# Side-Chain Changes in a Nanobody Against a Bacterial Nuclease

The target is a nuclease from Sphingomonadaceae, and the binder is a nanobody; residues are numbered sequentially along each chain.

Target sequence: MAVAALAPSPGEGASDISCSSIFVVDGDTFRCDGKRIRLQGIDAPELDGHCRPGRQCTPGDPIASTDNLEGLMARGTTRCNQTDTDRYGRIVARCTSKGVDLSCEQVRSGHAVLRYAPISC

Starting nanobody sequence: QVQLQESGGGLVQPGGSLRLSCTASESISIIFIMGWYRQISGKERELVARIFIATDRTDYSDSVKGRFTITRDNTKNTVYLQMNSLKRGDTAVYYCNANVVRGGELYEIWGQGTQVTVSS

Folding the sequences together gives this model.
Amino acid sequence: MAVAALAPSPGEGASDISCSSIFVVDGDTFRCDGKRIRLQGIDAPELDGHCRPGRQCTPGDPIASTDNLEGLMARGTTRCNQTDTDRYGRIVARCTSKGVDLSCEQVRSGHAVLRYAPISC
Amino acid sequence: QVQLQESGGGLVQPGGSLRLSCTASESISIIFIMGWYRQISGKERELVARIFIATDRTDYSDSVKGRFTITRDNTKNTVYLQMNSLKRGDTAVYYCNANVVRGGELYEIWGQGTQVTVSS
Repeated sequence: MAVAALAPSPGEGASDISCSSIFVVDGDTFRCDGKRIRLQGIDAPELDGHCRPGRQCTPGDPIASTDNLEGLMARGTTRCNQTDTDRYGRIVARCTSKGVDLSCEQVRSGHAVLRYAPISC
Repeated sequence: QVQLQESGGGLVQPGGSLRLSCTASESISIIFIMGWYRQISGKERELVARIFIATDRTDYSDSVKGRFTITRDNTKNTVYLQMNSLKRGDTAVYYCNANVVRGGELYEIWGQGTQVTVSS
């Protein structure tokens, strides 16, 4: 079990999901103990360039976006509250790590854009 | 409510230049991103250029790289789009766009649009 040295996370005790093992897939998606989680409300550049023909891809550097999310999540325990299940059955969630909302910070730092509807920050 | 005011559109010949500006109406919101999208007649709205306020990082669509430049003026909540070497294919309505935080909510806002027409 990979256990980081821990300060308490904000929102302790209220989270639906607490992640022991994290694997970052790209700038808006990670695996939490094997379960795939999509960060609510944002769209990040894709590592493998999956854009539908005839649509503009999310511009930006997908490697930098992925690395930024990895860095945020390495700082402390990630806790998530599921907000939705997408049409493919994937968990959609608001997640924090060391008091930082991951959706908000990915947008603020230039590694994702807001998509769909407003989100709390 | 934050509002975006665009200016600078118009008619120009191929090879010409225009400068668009966009100003956010108030300073109490935190602005994360400002930029420009365009809608070419019969097509979906597409990103042209944007700037991330915290880092000054910019994104450009491939169709405008090397010809268009986005800059900002921190003191005025204003971004500019310098459009050089304009082509007939750049004809579109250009919309200012921002991602802003106000009242604890991150949301997207749009200007009303300004027409750019490149015609000989």

Every structure and every outcome below is a prediction model's reading of the interface, computed rather than measured in a laboratory.

## 1. Glu105 to Val

Glu105 sat in CDR3 of the nanobody, where it touched the target's Pro118. The change replaced its negatively charged side chain with a small, hydrophobic one. The modelled interaction got stronger, and this mutant became the working design. Val105 now rested against the target's Leu6 instead of Pro118. A likely reason is that an uncharged, greasy side chain suits a leucine neighbour better than a carboxylate does.

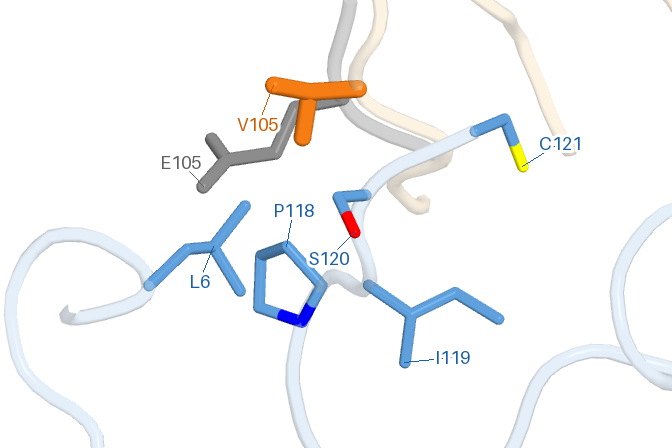
Glu105 to Val, with the old side chain in gray, the new one in orange, and target residues including Leu6 and Pro118 in blue. Each close-up shows one of several predicted models, with close polar atoms joined by dashes; a bond that most other predictions lack is treated as absent in the text.

## 2. Leu106 to Phe

Leu106, the next residue in CDR3, touched Val107, Leu114, Ile119 and Cys121 of the target, and its backbone was hydrogen-bonded to the backbone of Ile119. The change kept the side chain hydrophobic but made it larger and aromatic. The modelled interaction got far weaker, so the working design stayed as it was. The model no longer settled on a reliable pose, which leaves no new contacts to read. Perhaps the space that held leucine could not take the bulkier ring.

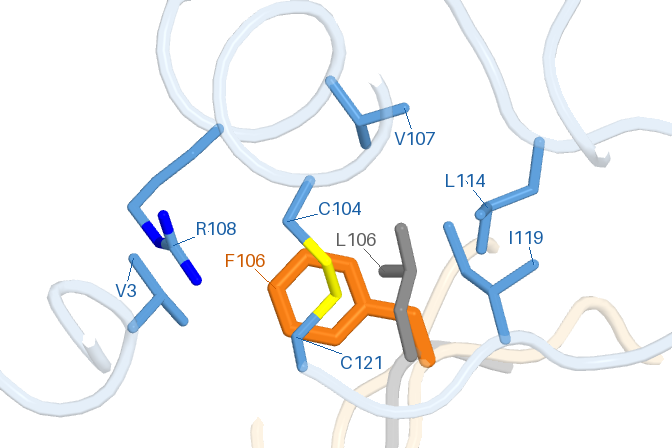
Leu106 to Phe, shown with target residues including Val107, Leu114, Ile119 and Cys121.

## 3. Phe52 to Leu and Asp59 to Tyr

Both changes fell in CDR2. Phe52 touched the target's Gly110 and Val113, while Asp59 touched Pro59. One change removed an aromatic ring and the other added one in place of a charge. Together they made the modelled interaction weaker, and the mutant was set aside. Leu52 met Ser109 and Gly110 but no longer Val113; Tyr59 kept Pro59 and added Gly60. Nearby, the binder's Ile33 and Arg50 also lost touch with Val113. Less hydrophobic contact around that valine may explain the drop, though the pair cannot be separated.

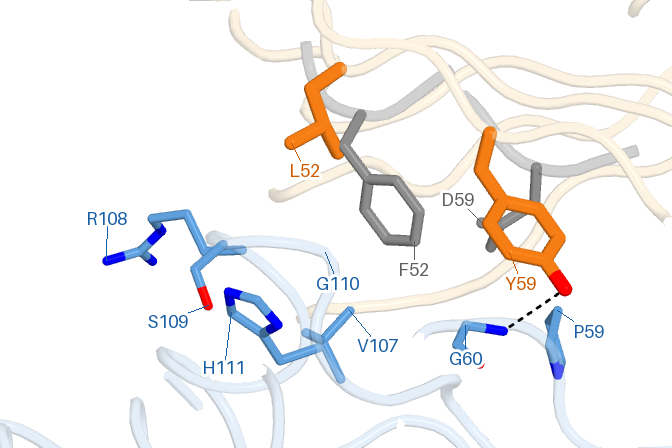
Phe52 to Leu and Asp59 to Tyr, with target residues including Pro59, Gly60, Ser109 and Gly110.

## 4. Phe32 to Glu and Leu106 to Ile

Phe32, in CDR1, lay against Val107 and Arg108 of the target. Leu106 still made the CDR3 contacts described above. This mutant put a negative charge at the first position and moved a branch of the hydrophobic side chain at the second. The modelled interaction became far weaker, leaving the working design in place. No dependable pose emerged, so the contacts cannot say which change did the harm. Burdening a hydrophobic contact with a charge is one plausible cause.

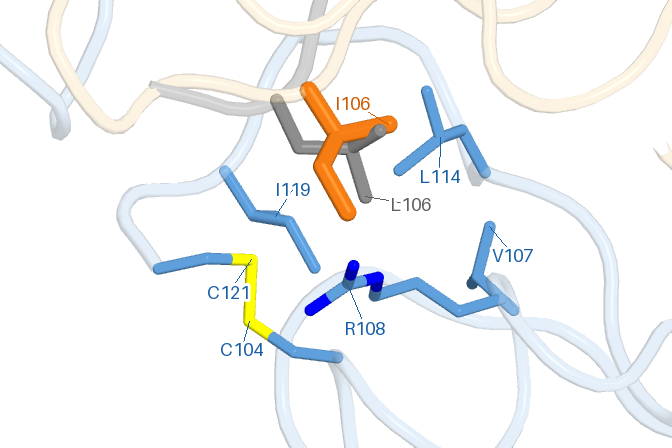
Leu106 to Ile, shown with target residues including Val107, Leu114, Ile119 and Cys121.

## 5. Ala54 to Tyr and Leu106 to Ile

Here the isoleucine at 106 came with a different partner. Ala54, in CDR2, made only marginal contact with the target's Arg108, and the change gave it a large aromatic side chain. Again the modelled interaction was far weaker, and the working design was kept. The model offered no trustworthy placement for either new residue. Isoleucine at 106 was common to this mutant and the previous one, which raises suspicion about its altered shape, but neither mutant tested it alone.

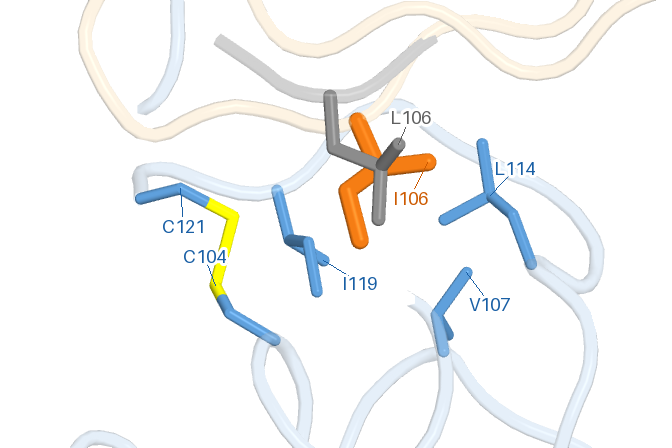
Leu106 to Ile, with the mutant laid onto the earlier design's pose beside target residues including Val107, Leu114 and Ile119.

## 6. Gly104 to Val

Gly104, in CDR3, contributed through its backbone, which was hydrogen-bonded to the backbone of the target's Cys121. Glycine has no side chain; valine brought a branched one to this close meeting of the two chains. The modelled interaction got far weaker, and the change was dropped. With no reliable pose, the fate of that hydrogen bond is unknown. The added bulk probably had no room.

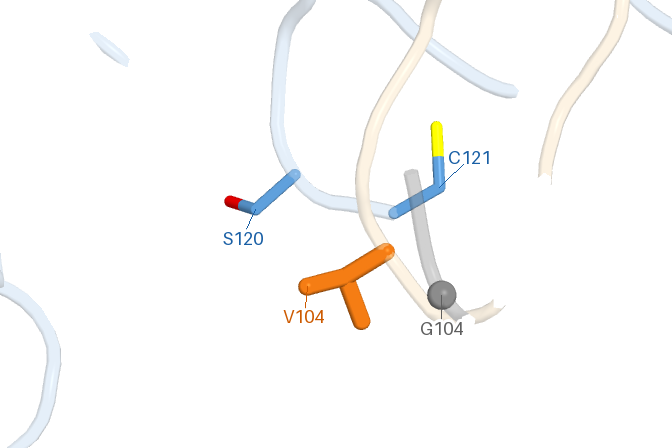
Gly104 to Val, with the mutant laid onto the earlier design's pose beside the target's Ser120 and Cys121.

## 7. Val105 to Leu and Tyr107 to Pro

Val105 touched the target's Leu6, and Tyr107, two residues further along CDR3, touched Pro118. The first change modestly enlarged a hydrophobic side chain. The second swapped an aromatic residue for proline, whose ring restricts the backbone. The modelled interaction was much weaker for the pair, and the working design did not change. Neither new residue could be placed with confidence. Proline's stiffness, in a loop that relies on backbone hydrogen bonds, is a reasonable suspect, but the leucine cannot be cleared.

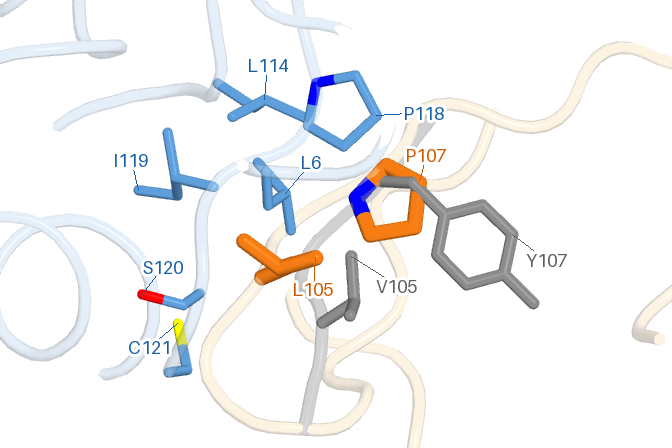
Val105 to Leu and Tyr107 to Pro, laid onto the earlier design's pose beside target residues including Leu6 and Pro118.

## 8. Asn99 to Asp

The side chain of Asn99, in CDR3, was hydrogen-bonded to the backbone of the target's Leu114. Aspartate is nearly the same size but carries a negative charge where asparagine is neutral. The modelled interaction got weaker, and Asn99 was retained. Asp99 lost the hydrogen bond and kept only faint contact with Val107 and Leu114. Arg50 of the binder also lost its hydrogen bond to the backbone of Pro59. The likely lesson is that neutral polarity, not size alone, mattered here.

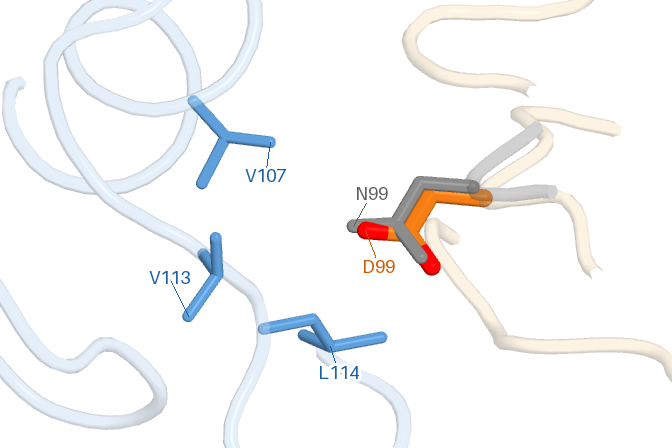
Asn99 to Asp, shown with the target's Val107, Val113 and Leu114.

## 9. Gly104 to Arg

This mutant returned to Gly104 and its backbone hydrogen bond with Cys121, now adding a long, positively charged side chain. The modelled interaction became far weaker, so glycine remained. This time a pose could be read: Arg104 kept the backbone hydrogen bond and also touched Cys121. Elsewhere, the binder's Arg50 exchanged its hydrogen bond to the backbone of Pro59 for one to Gly110, and both Ile33 and Arg50 lost contact with Val113. The bulky side chain may have disturbed the neighbouring fit even though the local bond survived.

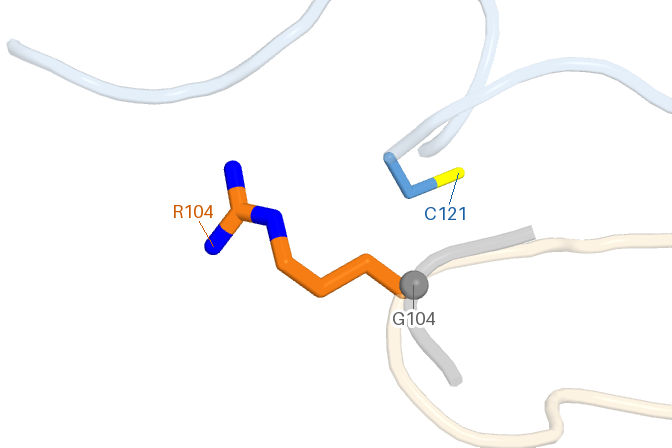
Gly104 to Arg, shown with the target's Cys121.

## 10. Ile33 to Val and Ala54 to Lys

Ile33, in CDR1, touched Val107 and Val113 of the target, while Ala54 still made slight contact with Arg108. The changes trimmed the first side chain and gave the second a long, positively charged one. The modelled interaction stayed about the same, and the working design was not replaced. Val33 kept Val113 but not Val107, Lys54 lay against Arg108, and Asn99 gained contact with Leu114. A small loss and small gains may have balanced out.

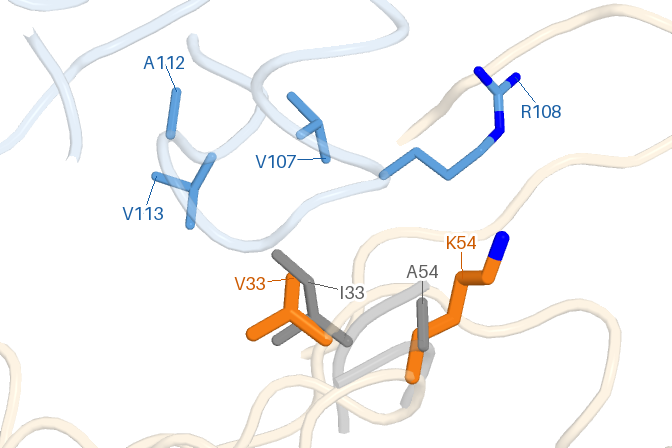
Ile33 to Val and Ala54 to Lys, with target residues including Val107, Arg108 and Val113.

## 11. Gly104 to Met

Methionine was the next side chain tried at Gly104, the residue joined by its backbone to Cys121. It is uncharged, flexible and unbranched, unlike valine or arginine. The modelled interaction got far weaker once more, and the working design stood. No firm pose was available to show what replaced the old contact. Since a branched, a charged and a flexible side chain all fared badly, the shared feature, having a side chain at all, is the likeliest problem.

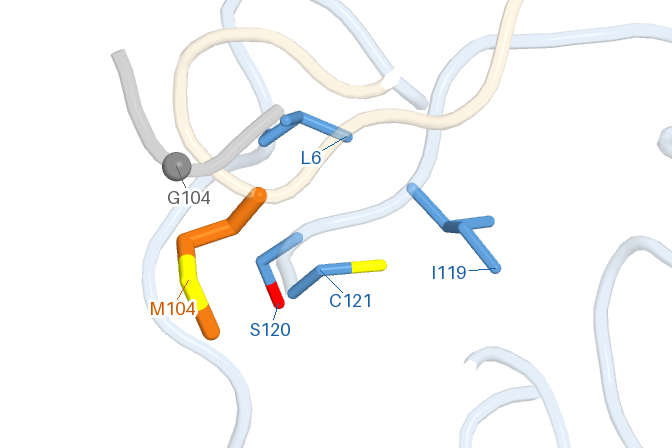
Gly104 to Met, with the mutant laid onto the earlier design's pose beside target residues including Ile119 and Cys121.

## 12. Phe52 to Tyr

Phe52 touched Gly110 and Val113 of the target. This change, made alone, kept the aromatic ring and added a hydroxyl group. The modelled interaction got stronger, and the mutant became the working design. Tyr52 held both of the old contacts, and the binder's Arg50 now touched Pro59. The ring's contacts survived, and the extra polarity was evidently tolerated, but the contacts do not show clearly why it helped.

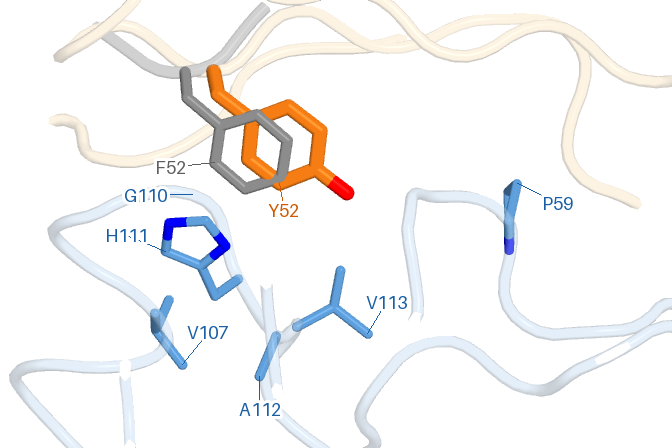
Phe52 to Tyr, with target residues including Pro59, Gly110 and Val113.

## 13. Phe32 to Asp

Phe32 touched the target's Val107 and Arg108. Aspartate offered a short, negatively charged side chain in its place, opposite a positively charged arginine. The modelled interaction was far weaker, and Phe32 stayed. Asp32 did form a salt bridge with Arg108, but contact with Val107 was gone. One attraction between charges apparently could not repay the lost hydrophobic surface.

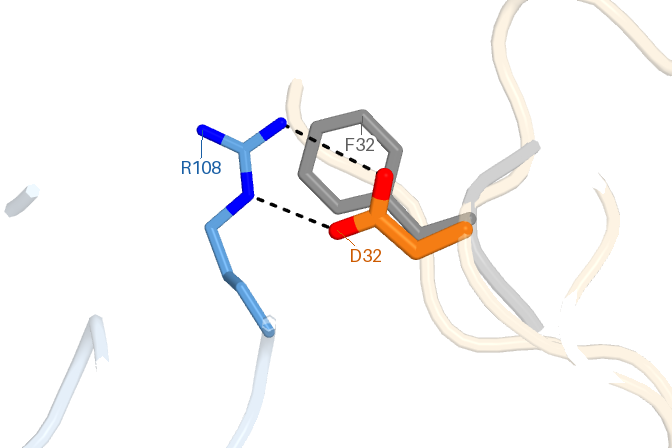
Phe32 to Asp beside the target's Arg108, with the old binder laid onto the new pose.

## 14. Phe32 to Leu

The same phenylalanine, with its contacts to Val107 and Arg108, was then changed to leucine, which is smaller and not aromatic but still hydrophobic. The modelled interaction was essentially unchanged, so the working design was left alone. Leu32 touched Arg108 only; Ile33 also lost Val107, and Arg50 lost Pro59. Keeping a hydrophobic side chain seems to have preserved most of what this position supplied, ring or no ring.

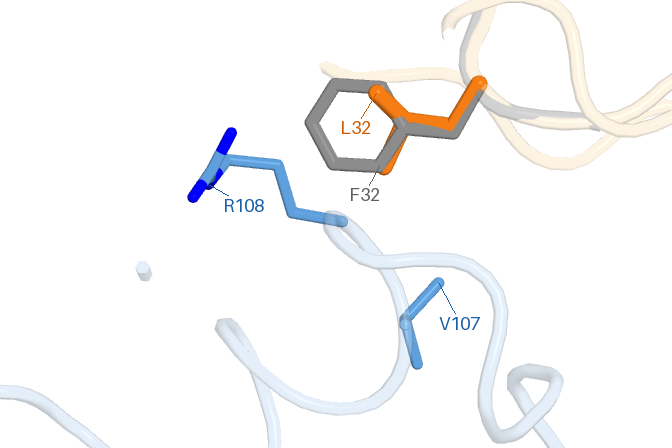
Phe32 to Leu beside the target's Val107 and Arg108, with the old binder laid onto the new pose.

## 15. Thr55 to Val

Thr55, in CDR2, made only slight contact with the target's Ser109. Valine has almost the same size and shape, with a methyl group in place of the hydroxyl. The modelled interaction got stronger, and the working design now carried Val55. The new side chain rested more firmly against Ser109. The binder's Glu44 also formed a salt bridge with the target's Arg55, while Arg50 lost Pro59. The fuller contact, with a possible contribution from the salt bridge, may account for the gain.

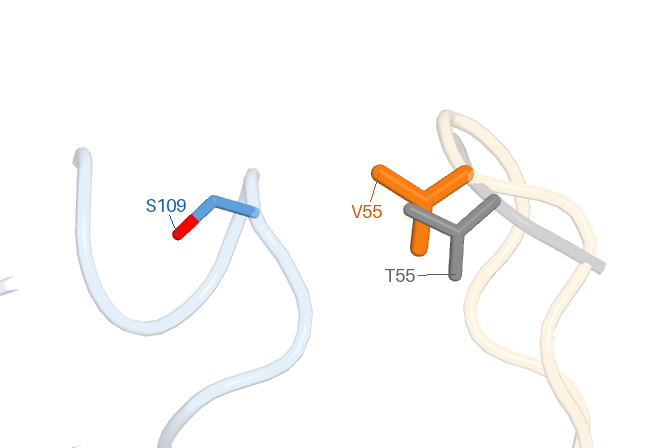
Thr55 to Val, shown with the target's Ser109.

## 16. Val101 to Leu

Val101, in CDR3, had no steady contact with the target. Leucine extended its hydrophobic side chain slightly. The modelled interaction held level, and the change was not adopted. Leu101 did reach Cys121, so a new contact appeared without a predicted benefit. That contact was perhaps too minor to matter.

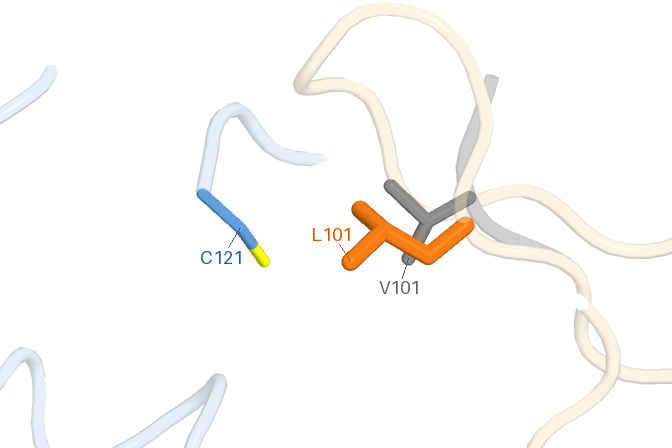
Val101 to Leu, shown with the target's Cys121.

## 17. Ala54 to Lys and Arg57 to Lys

Ala54 made slight contact with Arg108, and the side chain of Arg57, also in CDR2, was hydrogen-bonded to the backbone of Gly110. Both positions became lysine, adding a positive charge at 54 and keeping one at 57. The modelled interaction got stronger, and this mutant became the working design. Lys54 lay against Arg108, Lys57 kept the hydrogen bond to Gly110, and Tyr52 gained contact with Val113. Since Lys54 and Arg108 are both positive, charge attraction between them cannot be the reason; greater reach may be. The pair shares the credit.

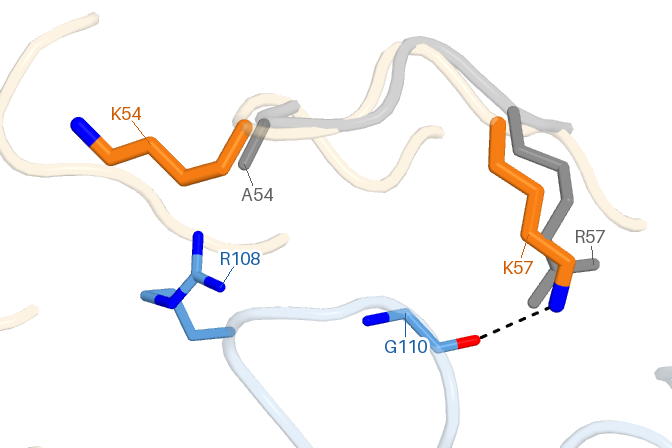
Ala54 to Lys and Arg57 to Lys, shown with the target's Arg108 and Gly110.

## 18. Ile33 to Val

Ile33 touched Val107 and Val113, and this time its change to valine was made alone. The modelled interaction was again about the same, and isoleucine was kept. Val33 held Val113 but lost Val107. The two side chains are both hydrophobic and differ by one carbon, which probably explains why so little changed.

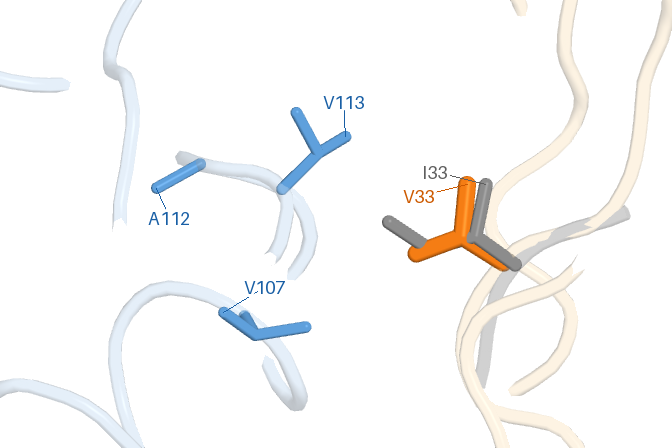
Ile33 to Val, with the target's Val107, Ala112 and Val113.

## The best design and what this target wants

The best design overall was the mutant with Lys54 and Lys57, which also carried Val105, Tyr52 and Val55. Its modelled interaction was far stronger than that of the starting nanobody.

Best design sequence: QVQLQESGGGLVQPGGSLRLSCTASESISIIFIMGWYRQISGKERELVARIYIKVDKTDYSDSVKGRFTITRDNTKNTVYLQMNSLKRGDTAVYYCNANVVRGGVLYEIWGQGTQVTVSS

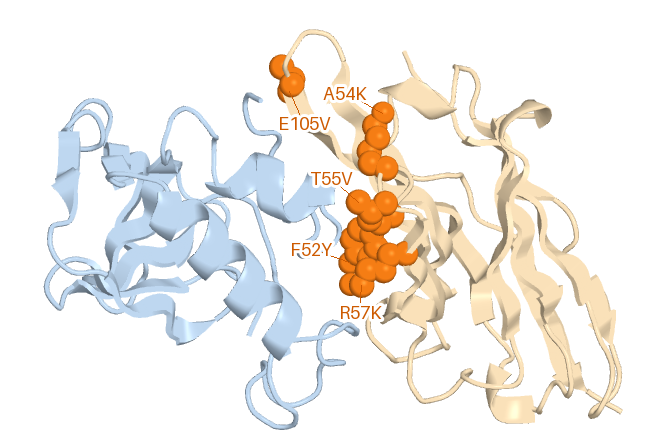
The whole complex, with the target in pale blue, the binder in pale orange, and the side chains that differ from the start as orange spheres.

The predictions favor a hydrophobic core supported by hydrogen bonds to the target's backbone. In CDR3, Leu106 is central: phenylalanine alone did badly there, and isoleucine is doubtful because it was tried only in company. Position 104 should stay glycine, since all three replacements were much weaker in the model. Asn99 should stay neutral and polar, and position 105 favors valine over glutamate. Proline at 107 is best avoided, though its effect was never isolated.

In CDR1, position 32 needs a hydrophobic side chain, aromatic or not; aspartate failed there despite its salt bridge. Position 33 accepts isoleucine or valine. In CDR2, tyrosine is favored at 52 and valine at 55, while lysines at 54 and 57 are favored as a pair. Above all, a new contact or salt bridge should not be bought by giving up hydrophobic contact or crowding the backbone at Gly104.